# Minibinder variants against a Campylobacter heavy-metal-associated domain

A proline, lying with a leucine between two cysteines, marks the binding site on this target, a heavy-metal-associated domain protein and putative mercuric reductase from Campylobacter mucosalis. All complexes here are modelled, and all binding outcomes are predicted from them rather than measured.

Target sequence: MRKILLIISFASLLFSDKNLTIKIDGIHCPLCTAVVRKAVLLVDGVKTAKADMKSKILTISADDGVSEDEILKSLKDVNYPGVIIK

Starting 94-residue minibinder: SNNSPAENAKIVAKFKKKMEEKYEEKAKKKMAEKGEEVAKAGKNREDAMKDLITEIFEDVGDDVADELRKKGLKHIIPLVEKAFEDMYQKLLAG

Co-folded model of the target and the binder:
């Protein structure tokens, strides 16, 4: 029982979300940030999104298996194409 | 009902009116919540007021983006964005 609980707890430490940082040059106002956040949050596997108006950076927390292509497409569809950066 | 320049202008005018109404509503709430904190900022008061205005416009922006998405109005985002930014910059300037 204890060894099983420790294995489950240790396994949960190995399954973390991945973070994506996306530069979006078109961001310049609080409406822009809202549009991009809402677009990527509809993509399957995206959990959180934060957009910064000054840096023009969108930060996403998502499942490891999230499709980066779908994220970039969702941004392009709302006219805010972005580039993933490390 | 097609996307003529005149029809787009009418839609944008409706959004401008909605943005003004939403701003007034949210500004009253934000001033009630944070007005005293801004007043107490001392020499940082101007920056604190600009931050408060930015917070209000973030809330307005969320509502506007939701409405544009729900109504399938992605094609007018740049025009609504221009109106939004103009209002935002005017309020930041005082």
């Amino acid at each position: 029982m204890r060894k099983i609980l420790l294995i489950i707890s240790f396994a949960s430490l190995l399954f973390s979300d991945k973070n994506l940082t996306i530069k979006i040059d078109g961001i310049h106002c609080p409406l822009c940030t809202a549009v991009v956040r809402k677009a990527v949050l509809l993509v399957d596997g995206v959990k959180t999104a934060k957009a910064d108006m000054k840096s023009k950076i969108l930060t996403i927390s998502a499942d490891d298996g999230v499709s980066e292509d779908e994220i970039l497409k969702s941004l392009k569809d709302v006219n805010y194409p972005g580039v993933i950066i490390k | 009902s097609n996307n003529s320049p005149a029809e787009n202008a009418k839609i944008v005018a409706k959004f401008k009116k909605k943005m003004e109404e939403k701003y007034e509503e949210k500004a009253k709430k934000k001033m009630a919540e944070k007005g005293e904190e801004v007043a107490k900022a001392g020499k940082n008061r101007e920056d604190a007021m600009k931050d408060l205005i930015t917070e209000i416009f973030e809330d307005v922006g969320d509502d506007v983006a939701d409405e544009l998405r729900k109504k399938g109005l992605k094609h007018i985002i740049p025009l609504v964005e221009k109106a939004f930014e103009d209002m935002y910059q005017k309020l930041l300037a005082g």

The binder meets the target through its second and third helices. These cover the target's Pro30 and Leu31, form salt bridges with its Arg37 and Lys38, and hydrogen-bond to its His28 and Tyr80. Every mutation is made in the binder, on the current lead, which is initially the starting design.

## Trial 1: positions 66 and 78

Binding is evaluated for aspartate 66 to leucine with proline 78 to aspartate, which together hurt predicted binding. Leucine cannot keep Asp66's salt bridge to target Lys38, and the second mutation puts a charge where proline grazes target Asn79. The variant has no reliable modelled position, so the cause stays uncertain.

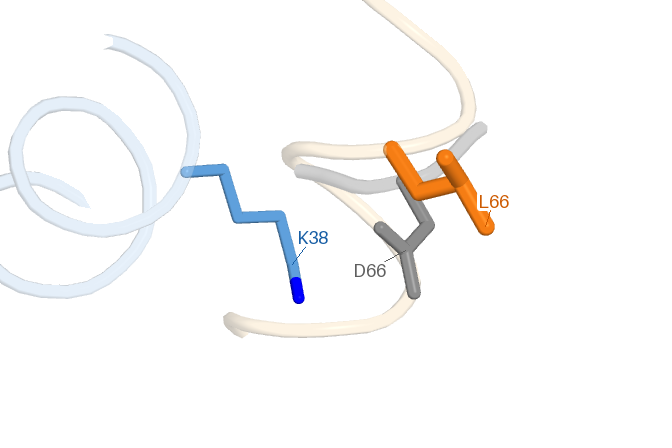
Aspartate 66 to leucine beside target Lys38, with the old side chain gray, the new one orange and the target blue. Here and below, any dashes link polar atoms that lie close in one sampled model; some don't hold up in repeat predictions, and the text doesn't count them.

## Trial 2: positions 84 and 85

With phenylalanine 84 to methionine and glutamate 85 to glutamine, predicted binding comes out far weaker than for the current lead. Binder Phe84 rests on target Pro30 and Leu31, while Glu85 hydrogen-bonds to target His28. Losing the rigid ring, the charge or both may be responsible, but no dependable complex emerges.

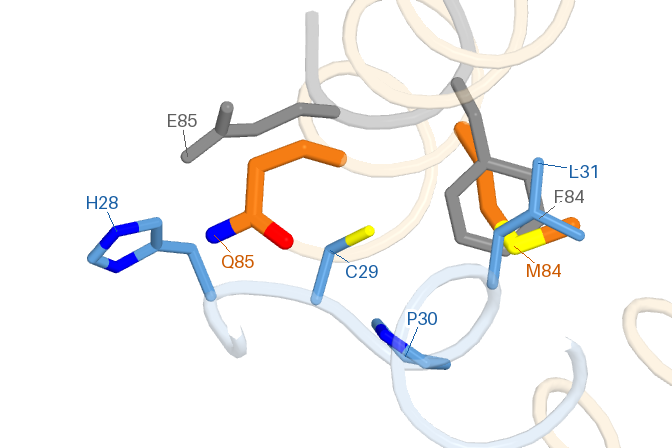
Phenylalanine 84 to methionine and glutamate 85 to glutamine, with target His28 through Leu31.

## Trial 3: positions 69 and 81

Here arginine 69 to phenylalanine and glutamate 81 to aspartate raise predicted binding greatly. On the second helix, arginine only brushes target Leu42, whereas phenylalanine lies against the target's Val35, Lys38, Ala39 and Leu42. A ring plausibly suits this largely nonpolar patch better than a charge does.

On the third helix, the shorter Asp81 gives up packing against target Leu31 and Cys32, but keeps the hydrogen bond to Tyr80 and adds one to His28. Binder Ile77 also settles onto target Val35 and Val78. The two contributions cannot be separated, and both mutations pass into the new lead.

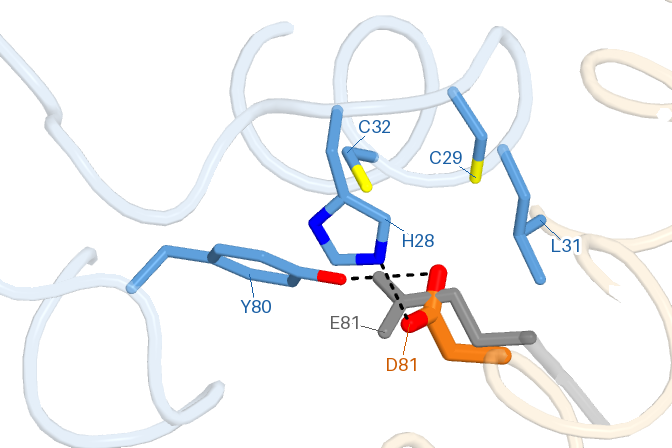
Glutamate 81 to aspartate, with target His28, Leu31, Cys32 and Tyr80.

## Trial 4: positions 69 and 88

Changing phenylalanine 69 to glutamate and tyrosine 88 to glutamate in the binder sharply weakens modelled binding. Phe69 covers the target patch around Val35, and Tyr88 lies on target Pro30 and Met53. Carboxylates are probably poor partners for these nonpolar surfaces, though the variant cannot be placed with confidence.

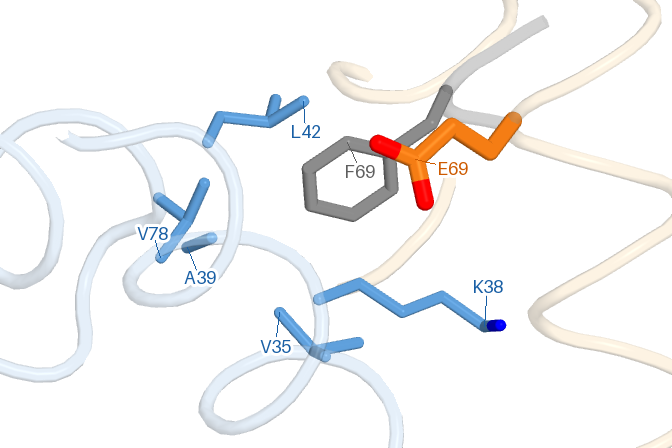
Phenylalanine 69 to glutamate, with target Val35, Lys38, Ala39, Leu42 and Val78.

## Trial 5: positions 65 and 85

The binder is modified through alanine 65 to glutamine and glutamate 85 to leucine, and its predicted affinity falls steeply. Alanine's methyl group fits against target Ala34, Val35 and Lys38, where glutamine may lack room. Leucine cannot hydrogen-bond to target His28. No trustworthy structure is available to distinguish these effects.

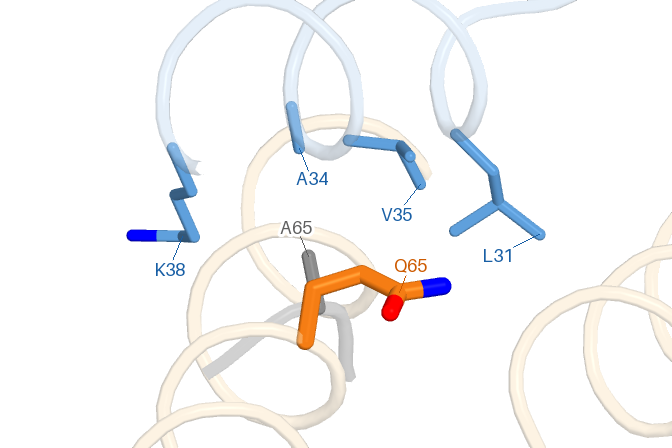
Alanine 65 to glutamine, with target Leu31, Ala34, Val35 and Lys38.

## Trial 6: positions 61 and 81

Binding is evaluated for glycine 61 to phenylalanine with aspartate 81 to methionine, a pair predicted to hurt it badly. Gly61 skims target Pro30, Leu31 and Ala34, so a ring there could force the chains apart. Methionine also forfeits Asp81's hydrogen bonds to target His28 and Tyr80. The resulting arrangement is uncertain.

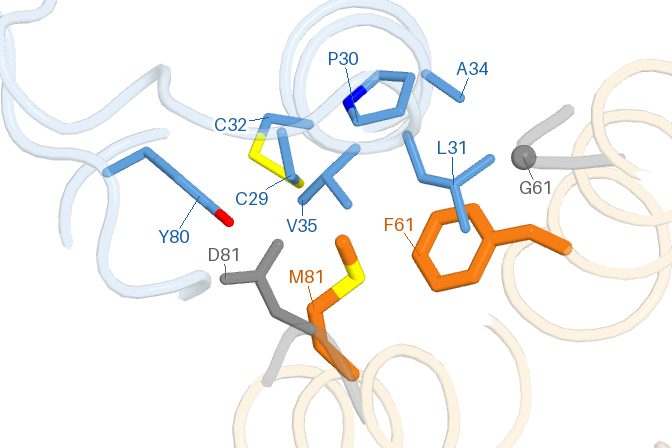
Glycine 61 to phenylalanine and aspartate 81 to methionine, with target Pro30, Leu31, Ala34 and Tyr80.

## Trial 7: positions 77 and 85

With isoleucine 77 to valine and glutamate 85 to lysine, computed binding comes out weaker than for the current lead. Valine, one carbon smaller, still reaches target Val35 but loses Val78. Lysine stays against target His28 and Cys29 without glutamate's hydrogen bond. Either loss could account for the decline.

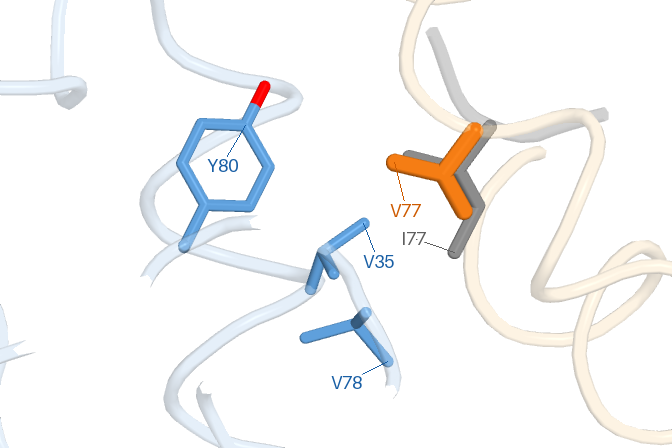
Isoleucine 77 to valine, with target Val35, Val78 and Tyr80.

## Trial 8: positions 62 and 77

Here aspartate 62 to alanine and isoleucine 77 to tyrosine lower predicted binding severely. Alanine removes the salt bridge to target Arg37. Tyrosine keeps target Val35 and exchanges Val78 for Leu31 and Tyr80, hydrogen-bonding to the latter. Binder Ala65 also loses its contact with target Lys38, suggesting that the new interactions come at the expense of the existing fit.

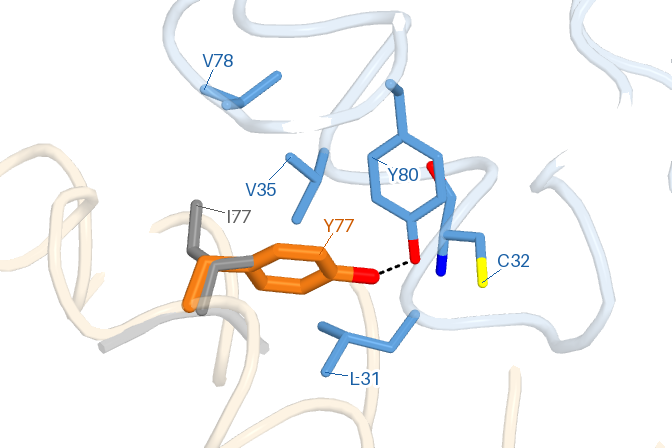
Isoleucine 77 to tyrosine, with target Leu31, Val35, Val78 and Tyr80.

## Trial 9: positions 58 and 88

Changing glutamate 58 to methionine and tyrosine 88 to valine greatly weakens predicted binding to the target. Methionine preserves glutamate's contact with target Pro30. Valine makes no lasting contact where tyrosine spans target Pro30 and Met53, so its shorter reach is the likelier cause, although the pair does not isolate it.

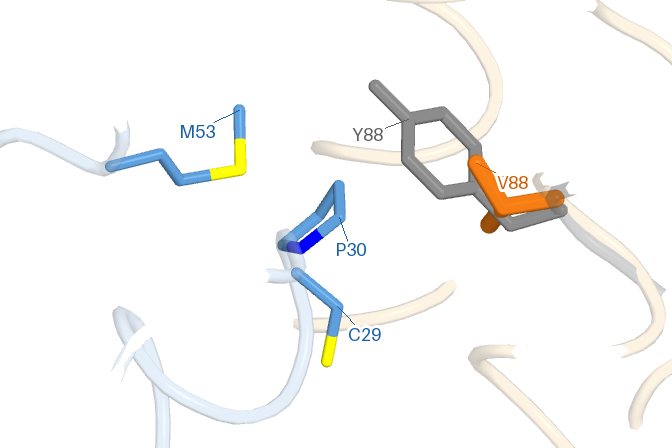
Tyrosine 88 to valine, with target Cys29, Pro30 and Met53.

## Trial 10: positions 62 and 64

The binder is modified through aspartate 62 to glutamate and valine 64 to isoleucine, and its expected affinity holds about steady. The longer acid pairs with target Lys38 as well as Arg37, and isoleucine sits on target Leu31 as valine does. Binder Asp81 and Glu85, however, lose their hydrogen bonds to target His28, perhaps cancelling any gain. The current lead is unchanged.

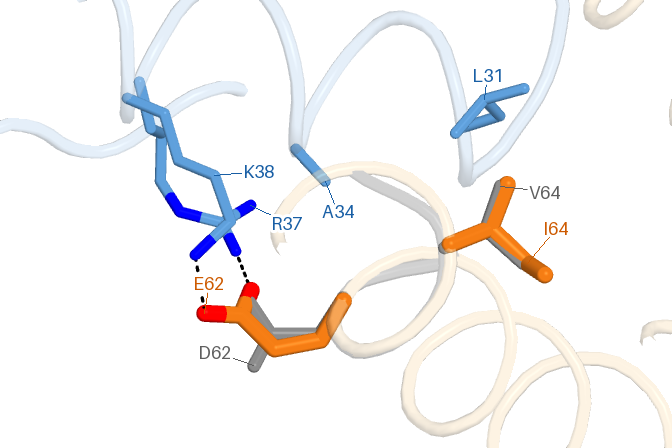
Aspartate 62 to glutamate and valine 64 to isoleucine, with target Leu31, Arg37 and Lys38.

## Trial 11: positions 62 and 85

Binding is evaluated for aspartate 62 to tryptophan with glutamate 85 to leucine, which neither help nor hurt appreciably in the prediction. Tryptophan replaces the salt bridge with packing across target Ala34, Arg37 and Lys38. This may offset leucine's loss of the hydrogen bond and close contact with target His28. Tolerance of Leu85 here points toward Gln65 as the main problem in trial 5. Neither mutation is kept.

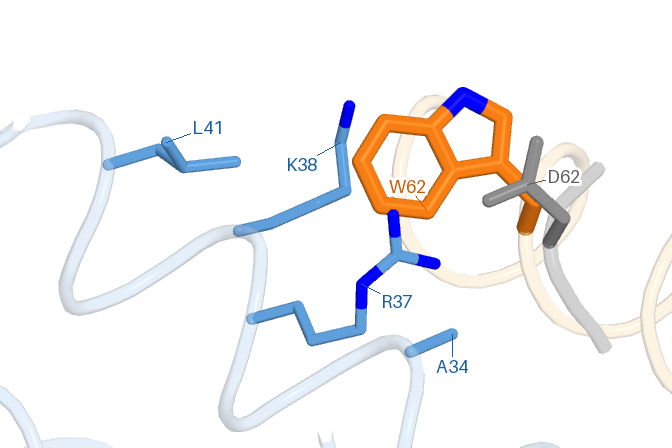
Aspartate 62 to tryptophan, with target Ala34, Arg37, Lys38 and Leu41.

## Trial 12: positions 64 and 84

With valine 64 to methionine and phenylalanine 84 to tyrosine, modelled binding comes out far weaker than for the current lead. Methionine hardly engages target Leu31. Tyrosine keeps the ring's contacts and hydrogen-bonds to that leucine's backbone, but binder Phe57 leaves target Pro30 and Asp81 loses its bond to target His28. Accommodating either side chain may disturb its neighbours.

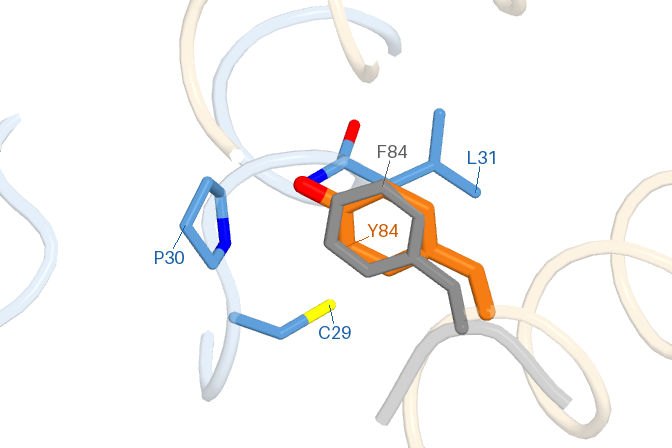
Phenylalanine 84 to tyrosine, with target Cys29, Pro30 and Leu31.

## Trial 13: positions 57 and 62

Here phenylalanine 57 to isoleucine and aspartate 62 to tyrosine lower computed binding sharply. They remove a ring from target Pro30 and a salt bridge from target Arg37, and the binder's placement becomes unreliable. Since position 62 accepts tryptophan in trial 11, the loss of Phe57 is the stronger suspect.

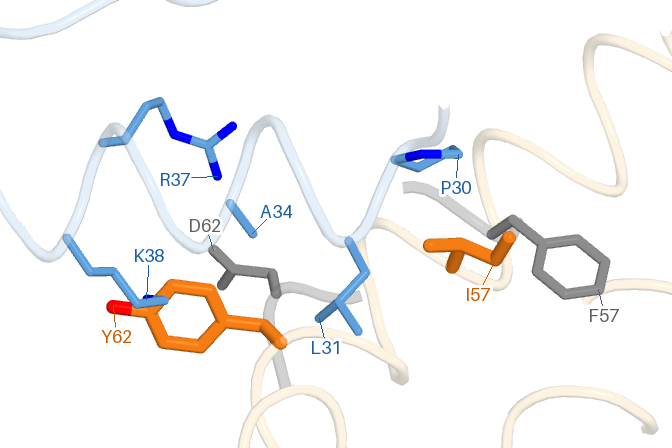
Phenylalanine 57 to isoleucine and aspartate 62 to tyrosine, overlaid on the earlier design's pose, with target Pro30, Arg37 and Lys38.

## Trial 14: positions 64 and 85

Changing valine 64 to isoleucine and glutamate 85 to serine strengthens predicted binding to the target. Isoleucine remains on target Leu31, and serine keeps the hydrogen bond to target His28 with a much shorter side chain. Binder Phe69 now also packs against target Val78, and Ile77 against target Tyr80, suggesting a snugger fit. Ile64 brings no net gain with a different partner in trial 10, so the benefit may depend on serine or on the combination. Both mutations join the current lead.

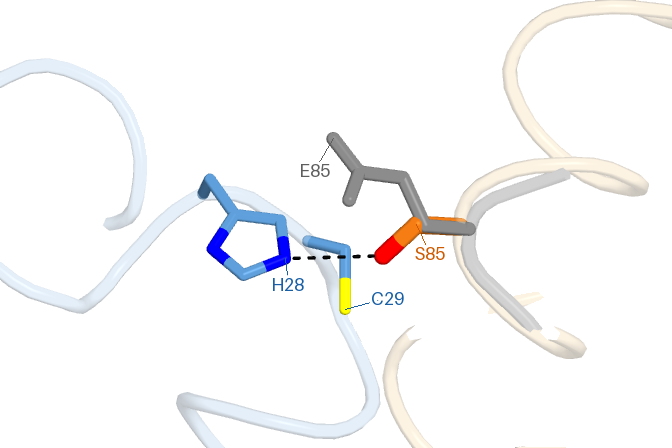
Glutamate 85 to serine, with target His28 and Cys29.

## Trial 15: positions 61 and 65

The binder is modified through glycine 61 to valine and alanine 65 to phenylalanine, and its predicted affinity plunges. Both small residues face the target helix around Ala34. No convincing complex is obtained, but crowding would fit trials 5 and 6, which each enlarge one of these positions.

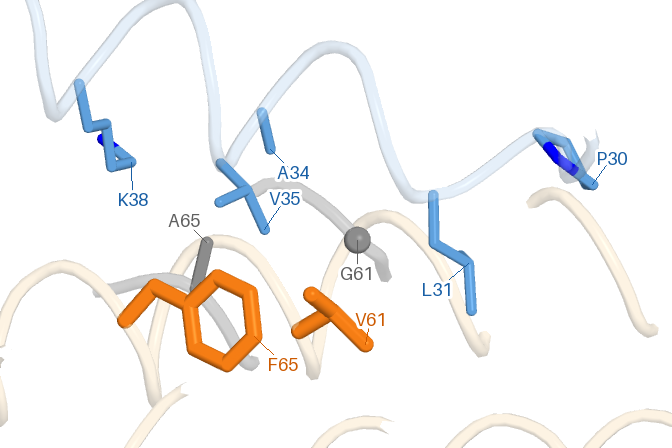
Glycine 61 to valine and alanine 65 to phenylalanine, with target Pro30, Ala34, Val35 and Lys38.

## Trial 16: positions 80 and 84

Binding is evaluated for valine 80 to isoleucine with phenylalanine 84 to aspartate, which hurt it severely in the model. The binder adopts a different orientation, with its position 80 still only at the fringe of the interface. Aspartate finds no stable partner, whereas phenylalanine covers target Cys29, Pro30 and Leu31. Losing that nonpolar anchor probably drives the rearrangement.

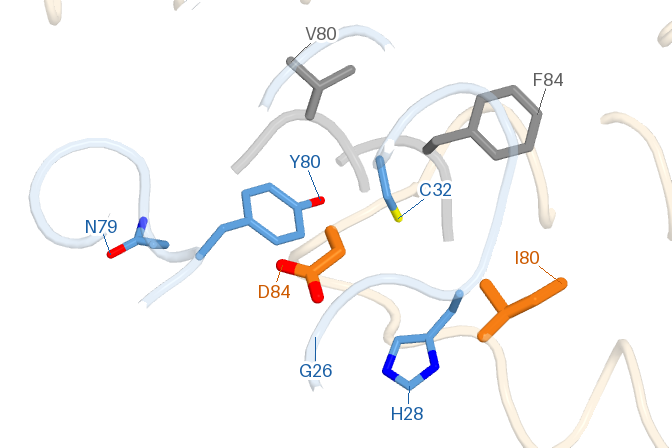
Valine 80 to isoleucine and phenylalanine 84 to aspartate, with the old binder overlaid on the new pose near target His28, Cys32 and Tyr80.

## Trial 17: positions 77 and 81

With isoleucine 77 to tryptophan and aspartate 81 to asparagine, predicted binding comes out far weaker than for the current lead. Tryptophan extends beyond target Val78 and Tyr80 to Leu31, Cys32 and Val35, and hydrogen-bonds to the Val78 backbone. Asparagine, however, loses aspartate's bonds to target His28 and Tyr80, and binder Ser85 also releases His28. The extra packing apparently cannot replace this polar network, and may itself disrupt it.

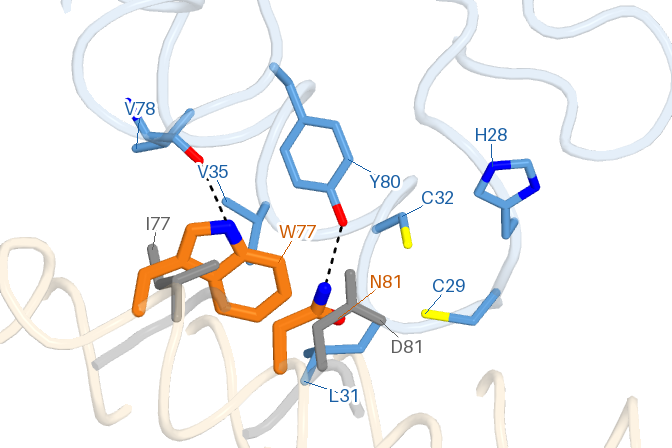
Isoleucine 77 to tryptophan and aspartate 81 to asparagine, with target His28, Val35, Val78 and Tyr80.

## Trial 18: positions 58 and 84

Here glutamate 58 to tyrosine and phenylalanine 84 to leucine lower expected binding greatly. Tyrosine retains target Pro30 and adds Thr33. Leucine holds only target Leu31, giving up Cys29 and Pro30, which suggests that position 84 needs a ring's breadth as well as its hydrophobicity. A cost from replacing Glu58 remains possible.

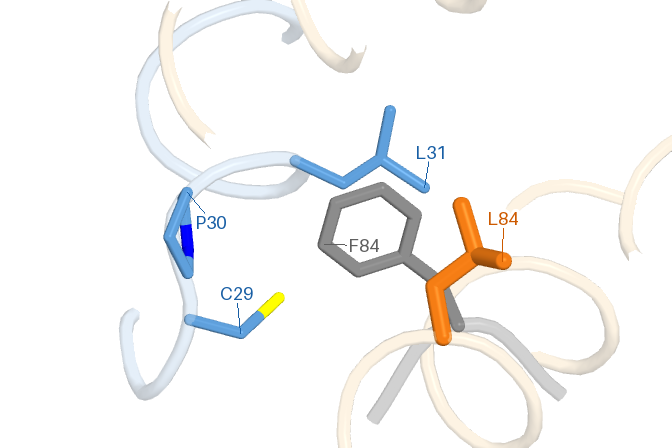
Phenylalanine 84 to leucine, with target Cys29, Pro30 and Leu31.

## What the target wants from a binder

The best design comes from trial 14 and is predicted to bind far better than the start. It carries valine 64 to isoleucine, arginine 69 to phenylalanine, glutamate 81 to aspartate and glutamate 85 to serine.

Final sequence: SNNSPAENAKIVAKFKKKMEEKYEEKAKKKMAEKGEEVAKAGKNREDAMKDLITEIFEDVGDDIADELFKKGLKHIIPLVDKAFSDMYQKLLAG

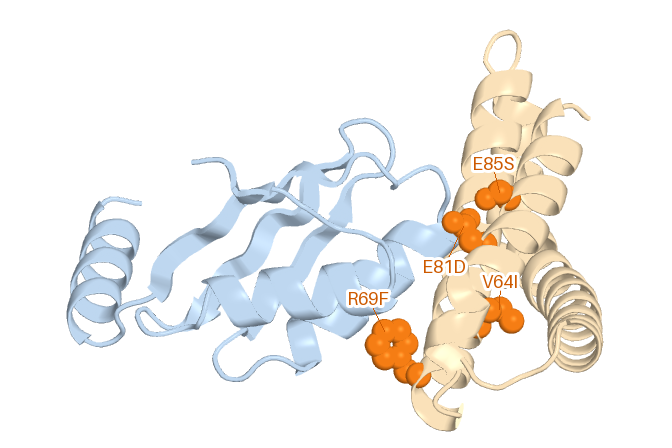
The final complex, with the target pale blue, the binder pale orange and side chains that differ from the start as orange spheres.

Because the mutations come in pairs, preferences at single positions are inferences. The predictions favor aromatic rings around target Pro30, supplied by binder Phe57, Phe84 and Tyr88, and another, Phe69, on the target patch from Val35 to Leu42. Medium-sized branched side chains fill in, with Ile64 on target Leu31 and Ile77 on target Val78 and Tyr80.

They also favor short hydrogen-bonding partners for target His28: Asp81, which also reaches target Tyr80, and Ser85. Acids at binder positions 62 and 66 complement target Arg37 and Lys38, although positions 62 and 85 allow some variety.

The predictions argue against enlarging the binder's Gly61 or Ala65, replacing its interface rings with smaller or charged groups, and placing bulky aromatics at position 77. Added contacts tend not to pay when they cost the packing around target Pro30 or the hydrogen bonds to target His28.